Interviewer: Which surface of the target does the binder cover?

Designer: The target is the catalytic subunit of bacterial molybdopterin synthase, an enzyme that helps build the molybdenum cofactor. The binder lies over a broad face of it. A short strand near the binder's start runs along the edge of a target strand, and its long helices lie across target helices. The surface mixes greasy patches, rich in aromatic rings, with many arginines and lysines and a few acidic residues. Every structure and every verdict here comes from computation, not from a measurement, so whether any of these designs really binds is unknown.

Interviewer: These are the two chains, each numbered from its first residue.
Target: MTSGMGAAVYFSGVVRGSEDAQPISAIEYECFRPMAEHQFHQLFDELERRWPVESVRLVHRIGVVQVNEQSLWVEVVAPHRGEAFVACQWLIDEMKRVVPIWKKPQP
Starting binder: SVDEFEASIPPGQDLVANFPKGGPPKIEVRMAGPETEKEKKAAKDFEKLLKKLDENPNLSREEKRELIAELNEKLRKAGGLKPIF

Folding the sequences together gives this model.
């Protein structure tokens, strides 16, 4: 039986109006499907090993996302806020490293 | 909310990764259209690396992720693409 209060942490990635100091109108996100799916399975396995995370929901847009629109939303639920924050940050950082979702800025 | 965000996305334009309480993870990449030649080559390179990693008992989980990150970076640069941050 888990103890104590639950915590939920939310992160939202928003498309900015510039890339490498150049103005942009949008970003197109590409994804390599089987590799992306495999890597998220591996990341969730590792996440569960490291922290007592109760659930994760992550949605990333693919295709064209306009400036000031959200491209990513993450929800991490854990028994305590420290675990929720750390797990969320780790997941986003590792996703960047090992999941093949990449961007093509649009002028 | 996450539910509202997901509902706002046109069909075939997202990746959804869920790890529900008590259940197995479910990951879906919902993209329309046929697999590109770039995707096919990346999948082949990825599968080759995964086989090597599975057959090497001397690599830790962290070392395996570092090697995958290196392949990820190589594929990204070959495509002229930028990291998501």
């Amino acid at each position: 039986m888990t103890s104590g209060m639950g915590a939920a942490v939310y992160f939202s990635g928003v498309v900015r109006g510039s890339e490498d100091a150049q103005p942009i109108s949008a970003i197109e996100y590409e994804c390599f499907r089987p590799m992306a799916e495999h890597q998220f399975h591996q990341l969730f396995d590792e996440l569960e090993r490291r922290w007592p995370v109760e659930s994760v929901r992550l949605v990333h847009r693919i295709g064209v996302v306009q400036v000031n629109e959200q491209s990513l939303w993450v929800e991490v639920v854990a028994p305590h806020r420290g675990e929720a924050f750390v797990a969320c940050q780790w997941l986003i950082d590792e996703m960047k490293r090992v999941v093949p979702i990449w961007k093509k800025p649009q002028p | 909310s996450v539910d509202e965000f997901e509902a706002s996305i046109p069909p075939g334009q997202d990746l959804v990764a869920n790890f529900p309480k008590g259940g197995p993870p479910k990951i879906e990449v919902r993209m329309a259209g046929p697999e590109t030649e770039k995707e096919k080559k990346a999948a082949k390179d990825f599968e080759k690396l995964l086989k090597k990693l599975d057959e090497n008992p001397n690599l830790s989980r962290e070392e395996k992720r570092e090697l995958i990150a290196e392949l990820n970076e190589k594929l990204r640069k070959a495509g002229g693409l930028k990291p998501i941050f």
The first step is alanine 17 to glutamine, on the binder's first strand. Is that variant worth pursuing for binding?

Designer: No, it is predicted to bind far worse, so the starting design remains the current lead. The binder's Ala17 sits against the target's Phe40, Phe44 and Leu58, and its backbone pairs with that of Leu58. Gln17 loses all of this and only grazes the target's Tyr10, while the whole binder settles differently. A likely reason is that a longer, polar side chain suits this greasy spot poorly.

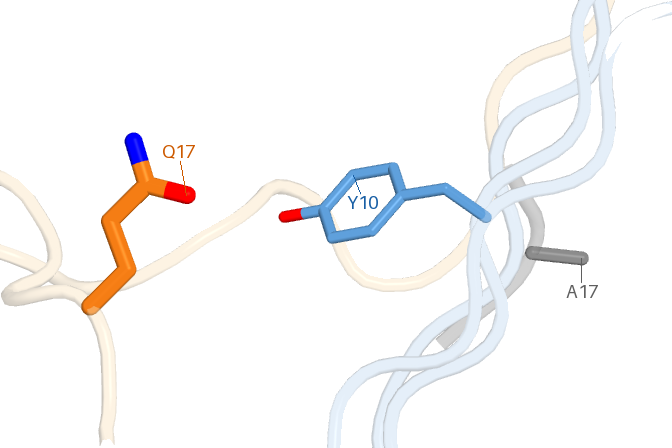
Alanine 17 to glutamine near the target's Tyr10, with the old side chain in gray, the new one in orange and the target in blue; the old binder is laid onto the new pose. These views use one predicted model apiece and draw its polar contacts as dashes; the text follows the consensus of the predictions, so the two can differ.

Interviewer: Next is glutamate 6 to proline, in the binder's short first helix. Would it outcompete the current lead for the target?

Designer: No, plausibly it would lose; the prediction is worse, and the lead stays. The binder's Glu6 forms a salt bridge with the target's Arg57 and touches Val59. Pro6 makes no lasting contact, and the neighboring Asp3 loses its own salt bridge to Arg57. Some new contacts form nearby, at the binder's Ile9, Gln13 and Asp14. The loss probably reflects the missing negative charge beside an arginine.

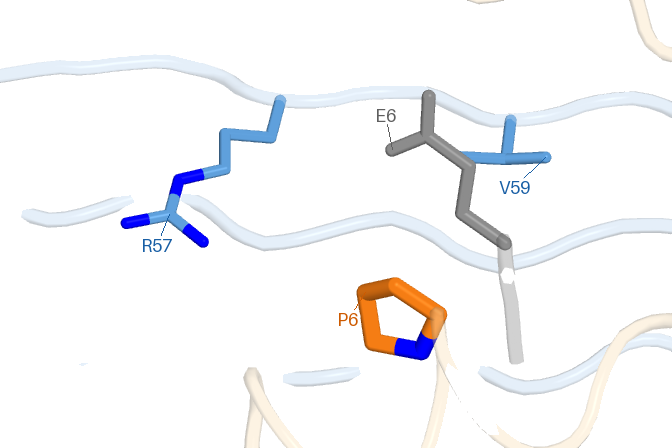
Glutamate 6 to proline, with the target's Arg57 and Val59.

Interviewer: The third step pairs phenylalanine 5 to alanine, in the first helix, with leucine 75 to arginine, in the third. Is the pair an upgrade over the current lead?

Designer: No, it's a large predicted downgrade, and the lead is unchanged. The binder's Phe5 lies among the target's Val59, Arg61, Gln70, Ser71, Leu72 and Trp73, and Leu75 rests on Trp102. For the double variant the model gives no placement reliable enough to read contacts from. Both substitutions remove greasy bulk, which may be the trouble, but their shares can't be separated.

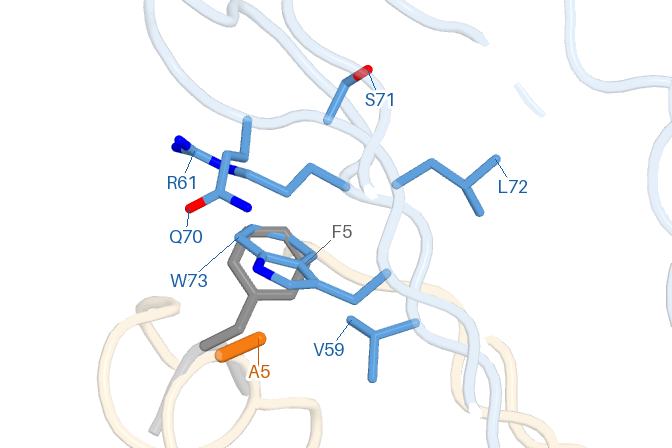
Phenylalanine 5 to alanine, with the target's Val59, Arg61, Gln70, Ser71, Leu72 and Trp73.

Interviewer: Step four combines valine 16 to isoleucine, on the first strand, with isoleucine 27 to threonine, on the second. Worth pursuing for binding?

Designer: No, the pair is predicted to bind far worse, and the lead holds. The binder's Val16 touches the target's Val59. Ile27 reaches Glu37, Phe40, His41 and Phe44. Again the predicted placement is too uncertain to give new contacts. Threonine is smaller and more polar than isoleucine, which may suit the two phenylalanines badly, but this step alone can't say which substitution does the harm.

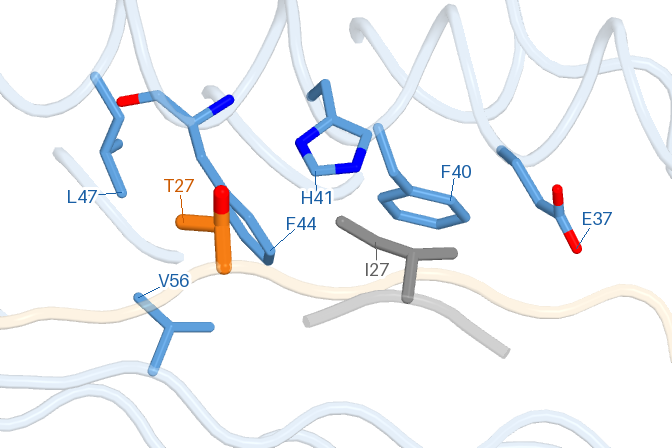
Isoleucine 27 to threonine, laid onto the earlier design's pose, with the target's Glu37, Phe40, His41, Phe44, Leu47 and Val56.

Interviewer: Now two loop positions, lysine 21 to histidine and isoleucine 84 to tyrosine. Would this variant outcompete the current lead?

Designer: Plausibly it would lose; it is predicted to be worse, and the lead stays. That is surprising from the contacts. His21 keeps the backbone pairing with the target's Glu54 and adds a hydrogen bond to it. Tyr84 gives up Ile101 but keeps Lys96, adds Tyr29 and Met95, and hydrogen-bonds to His60. Elsewhere, the binder's Phe46 loses Gln39. The listed contacts don't explain the result, and neither substitution can be singled out.

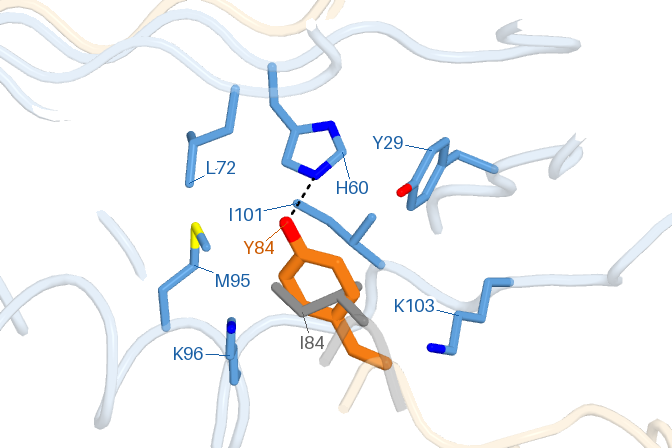
Isoleucine 84 to tyrosine, with the target's Tyr29, His60, Leu72, Met95, Lys96, Ile101 and Lys103.

Interviewer: Step six is glycine 33 to glutamate with glutamate 35 to asparagine, in the loop before the second helix. Is it an upgrade?

Designer: No, it's a predicted downgrade, and the lead is kept. Before and after, both positions merely brush the target's Arg33. The clearer change is close by: the binder's Glu39 loses its salt bridge with that same arginine. Losing that charge pairing may contribute, though the model doesn't show which substitution causes it.

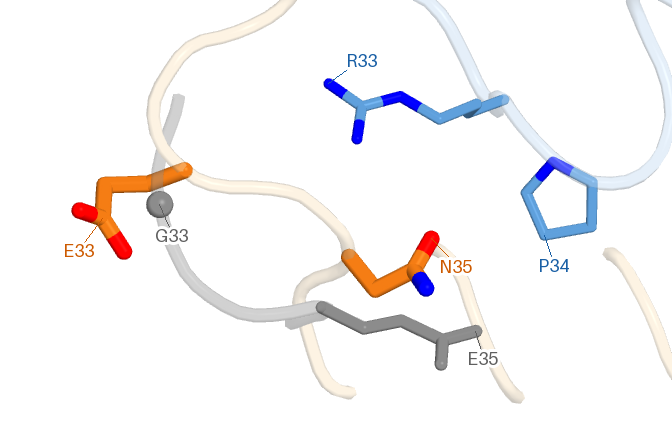
Glycine 33 to glutamate and glutamate 35 to asparagine, with the target's Arg33 and Pro34.

Interviewer: Then glutamine 13 to phenylalanine, in the loop before the first strand, and phenylalanine 19 to leucine, at that strand's far end. Is this one worth pursuing?

Designer: No, the prediction is weaker binding, so the lead doesn't change. The binder's Gln13 pairs backbone to backbone with the target's Ile62. Phe19 does the same with Val56, while its ring rests on Phe44 and Glu48. In the variant, Phe13 finds no stable partner, Leu19 only skims Arg57, and the binder sits differently. Losing both backbone pairings fits a weaker result, but the two substitutions can't be told apart.

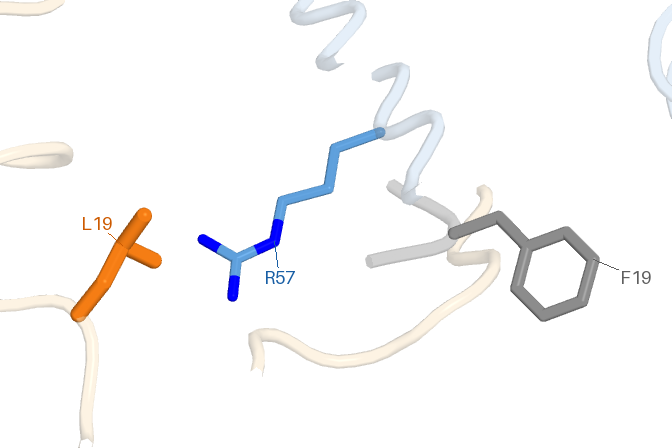
Phenylalanine 19 to leucine near the target's Arg57, with the old binder laid onto the new pose.

Interviewer: Glycine 79 to arginine comes next, at the end of the third helix. Would it outcompete the current lead?

Designer: Yes, plausibly and by a wide margin; it is predicted to be far better and becomes the current lead. Gly79 has no lasting contact with the target. Arg79 forms a salt bridge with the target's Glu30 and lies against Trp102. The binder's Phe5 also gains Tyr10, Arg57 and Val74, although Val2 lets go of Arg57 and Trp73. The gain probably comes in part from placing a positive charge beside an unpaired acidic patch.

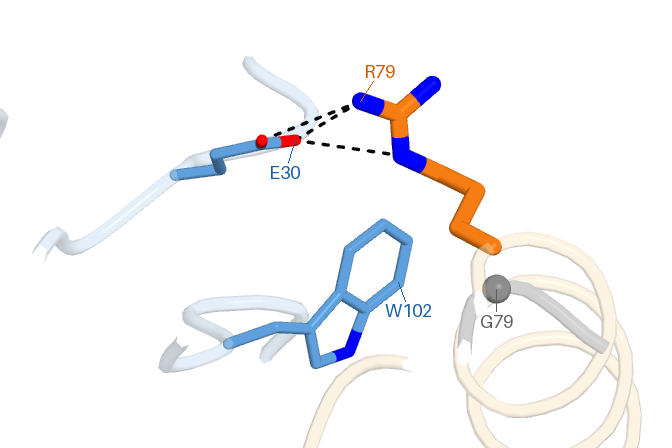
Glycine 79 to arginine, with the target's Glu30 and Trp102.

Interviewer: On that lead, step nine makes proline 20 to valine, at the end of the first strand, and alanine 43 to arginine, in the second helix. Is it an upgrade?

Designer: Yes, a plain predicted upgrade, and it is the new lead. Val20 touches the target's Glu54 and Ser55 as lightly as Pro20 did. Ala43 rests on Pro34; Arg43 keeps that and adds a salt bridge with Glu37, despite sitting near the like-charged Arg33. The new salt bridge is a reasonable explanation, but valine's share is untested.

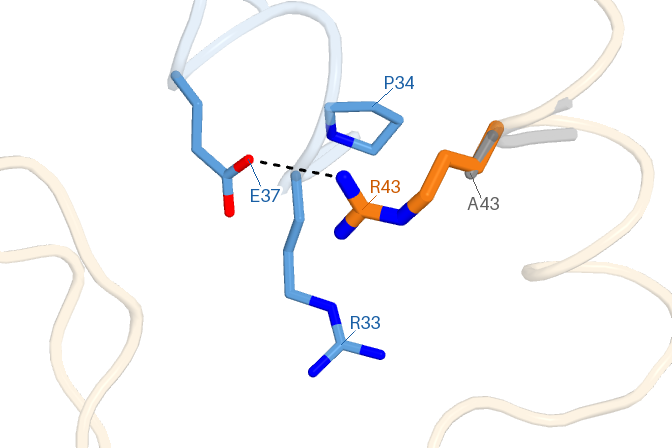
Alanine 43 to arginine, with the target's Arg33, Pro34 and Glu37.

Interviewer: Methionine 31 to glutamine follows, in the loop after the second strand. Is it worth pursuing for binding?

Designer: No, it is predicted to bind worse, and the lead stands. In this lead neither Met31 nor Gln31 holds a lasting contact with the target. The differences lie elsewhere: the binder's Asp3 loses its salt bridge with Arg57, and Phe5 loses Tyr10 and Arg57 while gaining Gln70. Nothing at position 31 itself explains the drop.

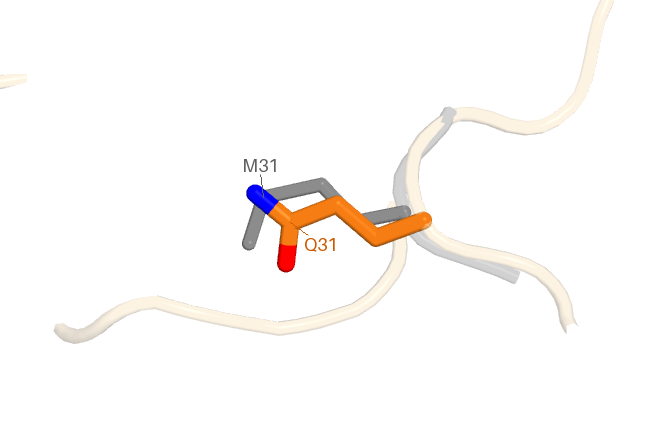
Methionine 31 to glutamine, where no target residue is close enough to be drawn.

Interviewer: What about aspartate 14 to serine, where the first strand begins? Would it outcompete the current lead?

Designer: No, plausibly it would lose; the prediction is worse, and the lead remains. The binder's Asp14 forms a salt bridge with the target's Arg61 and rests on Val59. Ser14 comes only loosely near both. Phe5 also loses Tyr10, Arg57 and Val74. The simplest reading is that serine is too short and uncharged to replace the salt bridge.

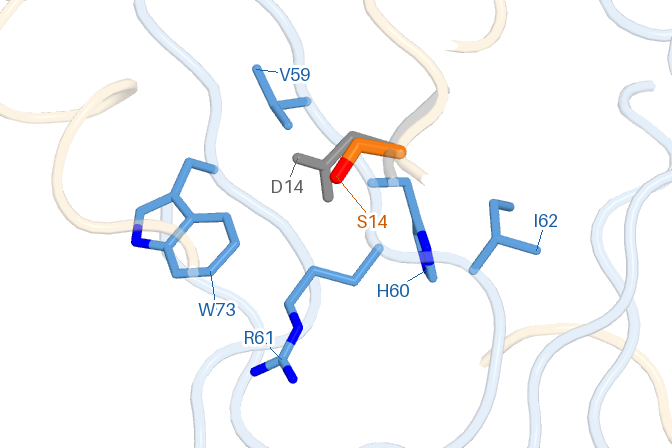
Aspartate 14 to serine, with the target's Val59, His60, Arg61, Ile62 and Trp73.

Interviewer: Step twelve is lysine 82 to tryptophan, in the binder's tail. Is that an upgrade over the current lead?

Designer: No, it's a large predicted downgrade, and the lead is retained. The binder's Lys82 forms salt bridges with the target's Glu19 and Asp20, touches Pro105, and pairs by backbone with Lys103. Trp82 keeps the backbone pairing and still covers all four residues, but it has no charge to offer. The lost salt bridges are the likely cost.

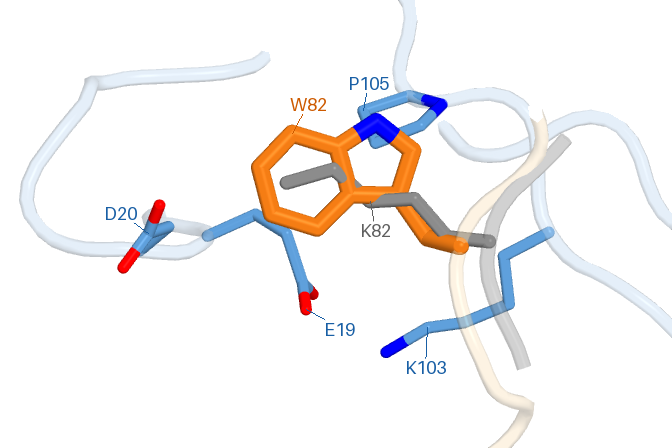
Lysine 82 to tryptophan, with the target's Glu19, Asp20, Lys103 and Pro105.

Interviewer: The second strand comes up again, with isoleucine 27 to leucine alone. Worth pursuing for binding?

Designer: No, far weaker binding is predicted, and the lead is unchanged. In this lead the binder's Ile27 touches the target's Glu37, Phe40 and His41. Leu27 keeps His41 and gains Phe44, but loses the other two. Asp14 also loses its salt bridge with Arg61. Leucine is as greasy as isoleucine and about the same size, so side-chain shape seems to matter here.

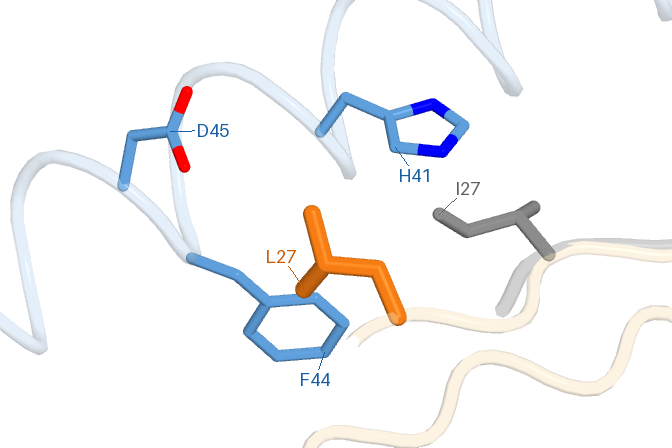
Isoleucine 27 to leucine, with the target's His41, Phe44 and Asp45; the old binder is laid onto the new pose.

Interviewer: Step fourteen joins proline 10 to valine, in the loop after the first helix, with alanine 42 to tyrosine, in the second helix. Would it outcompete the current lead?

Designer: Plausibly not; it is predicted to lose heavily, so the lead stays. Val10 keeps its backbone hydrogen bond to the target's Arg61 but gives up Trp73. Tyr42, though much larger than Ala42, still touches only Phe32. The binder's Ile9 also loses Trp73, and Asp3 loses Arg57. Less cover over Trp73 may matter, but the pair can't be split.

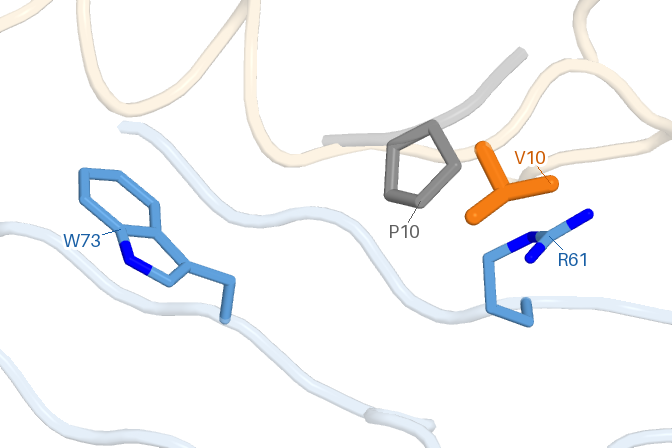
Proline 10 to valine, with the target's Arg61 and Trp73.

Interviewer: Now isoleucine 68 to phenylalanine, in the third helix. Is it an upgrade?

Designer: Yes, a plain predicted upgrade, and it takes over as the lead. The binder's Ile68 rests on the target's Met35 and Gln39. Phe68 keeps both and adds His38. Nearby, Arg61 gains a salt bridge with the target's Glu46, and Arg65 gains one with Glu94, though a few small contacts disappear. The larger aromatic ring probably covers this patch more fully.

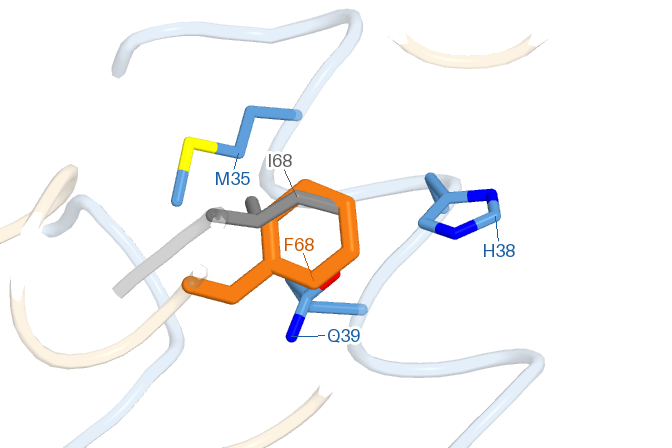
Isoleucine 68 to phenylalanine, with the target's Met35, His38 and Gln39.

Interviewer: And valine 16 to isoleucine by itself, on the first strand. Is it worth pursuing for binding?

Designer: Not for binding; it is predicted to be about the same, so the lead isn't replaced. Both Val16 and Ile16 touch the target's Val59, and nothing else changes. One extra carbon on an already greasy side chain seems to add little.

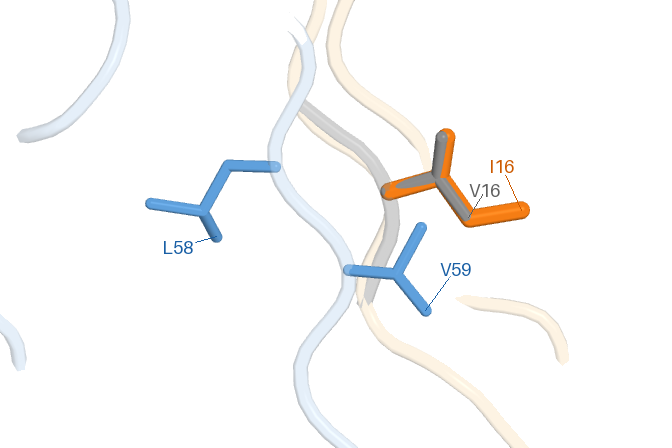
Valine 16 to isoleucine, with the target's Leu58 and Val59.

Interviewer: Which design finishes as the overall best?

Designer: The one carrying valine 20, arginine 43, phenylalanine 68 and arginine 79. It is predicted to be far better than the starting design.
Final binder: SVDEFEASIPPGQDLVANFVKGGPPKIEVRMAGPETEKEKKARKDFEKLLKKLDENPNLSREEKRELFAELNEKLRKARGLKPIF

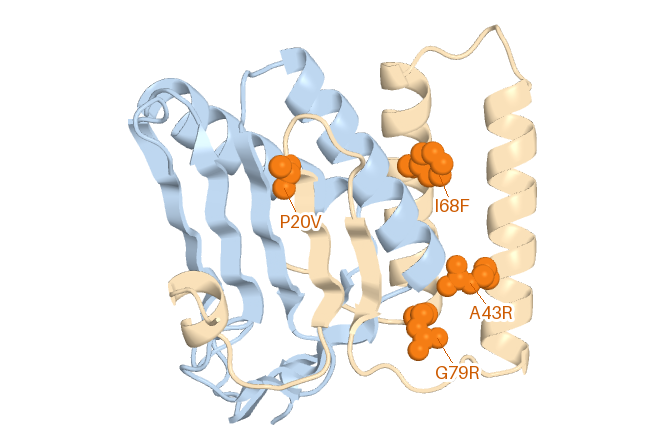
The whole final complex, with the target in pale blue, the binder in pale orange and the side chains that differ from the start as orange spheres.

Interviewer: What does this target want from a binder?

Designer: The predictions favor a first strand that pairs its backbone with the target's strand from Glu54 to Ile62. Position 17 should stay small, since glutamine there is far worse, while position 16 accepts valine or isoleucine equally. At position 27 they favor isoleucine: leucine alone costs a great deal. The threonine pair fares just as badly, and because valine 16 to isoleucine is neutral in a later lead, threonine is the likelier culprit.

Charge should answer charge. Acidic residues at binder positions 3, 6 and 14 face the target's Arg57 and Arg61, although in the final model Asp3, not Glu6, holds Arg57. Lysine 82 serves Glu19 and Asp20, and arginine 79 serves Glu30. Arginine 43 arrives together with valine 20, and its salt bridge to Glu37 is absent from the final model, so its role is less certain.

A broad aromatic ring suits position 68, over Met35, His38 and Gln39. Greasy side chains at 5 and 75 look important, but they are only tested together.

What to avoid is polar bulk in the greasy strand contacts, and swapping a salt-bridging residue for an uncharged one, even a large aromatic. Extra contacts are no guarantee either, as the histidine 21 and tyrosine 84 pair shows. Methionine 31 is favored over glutamine for reasons the contacts don't reveal, and the paired changes at 10 and 42, 13 and 19, and 33 and 35 would need testing singly before either partner is blamed.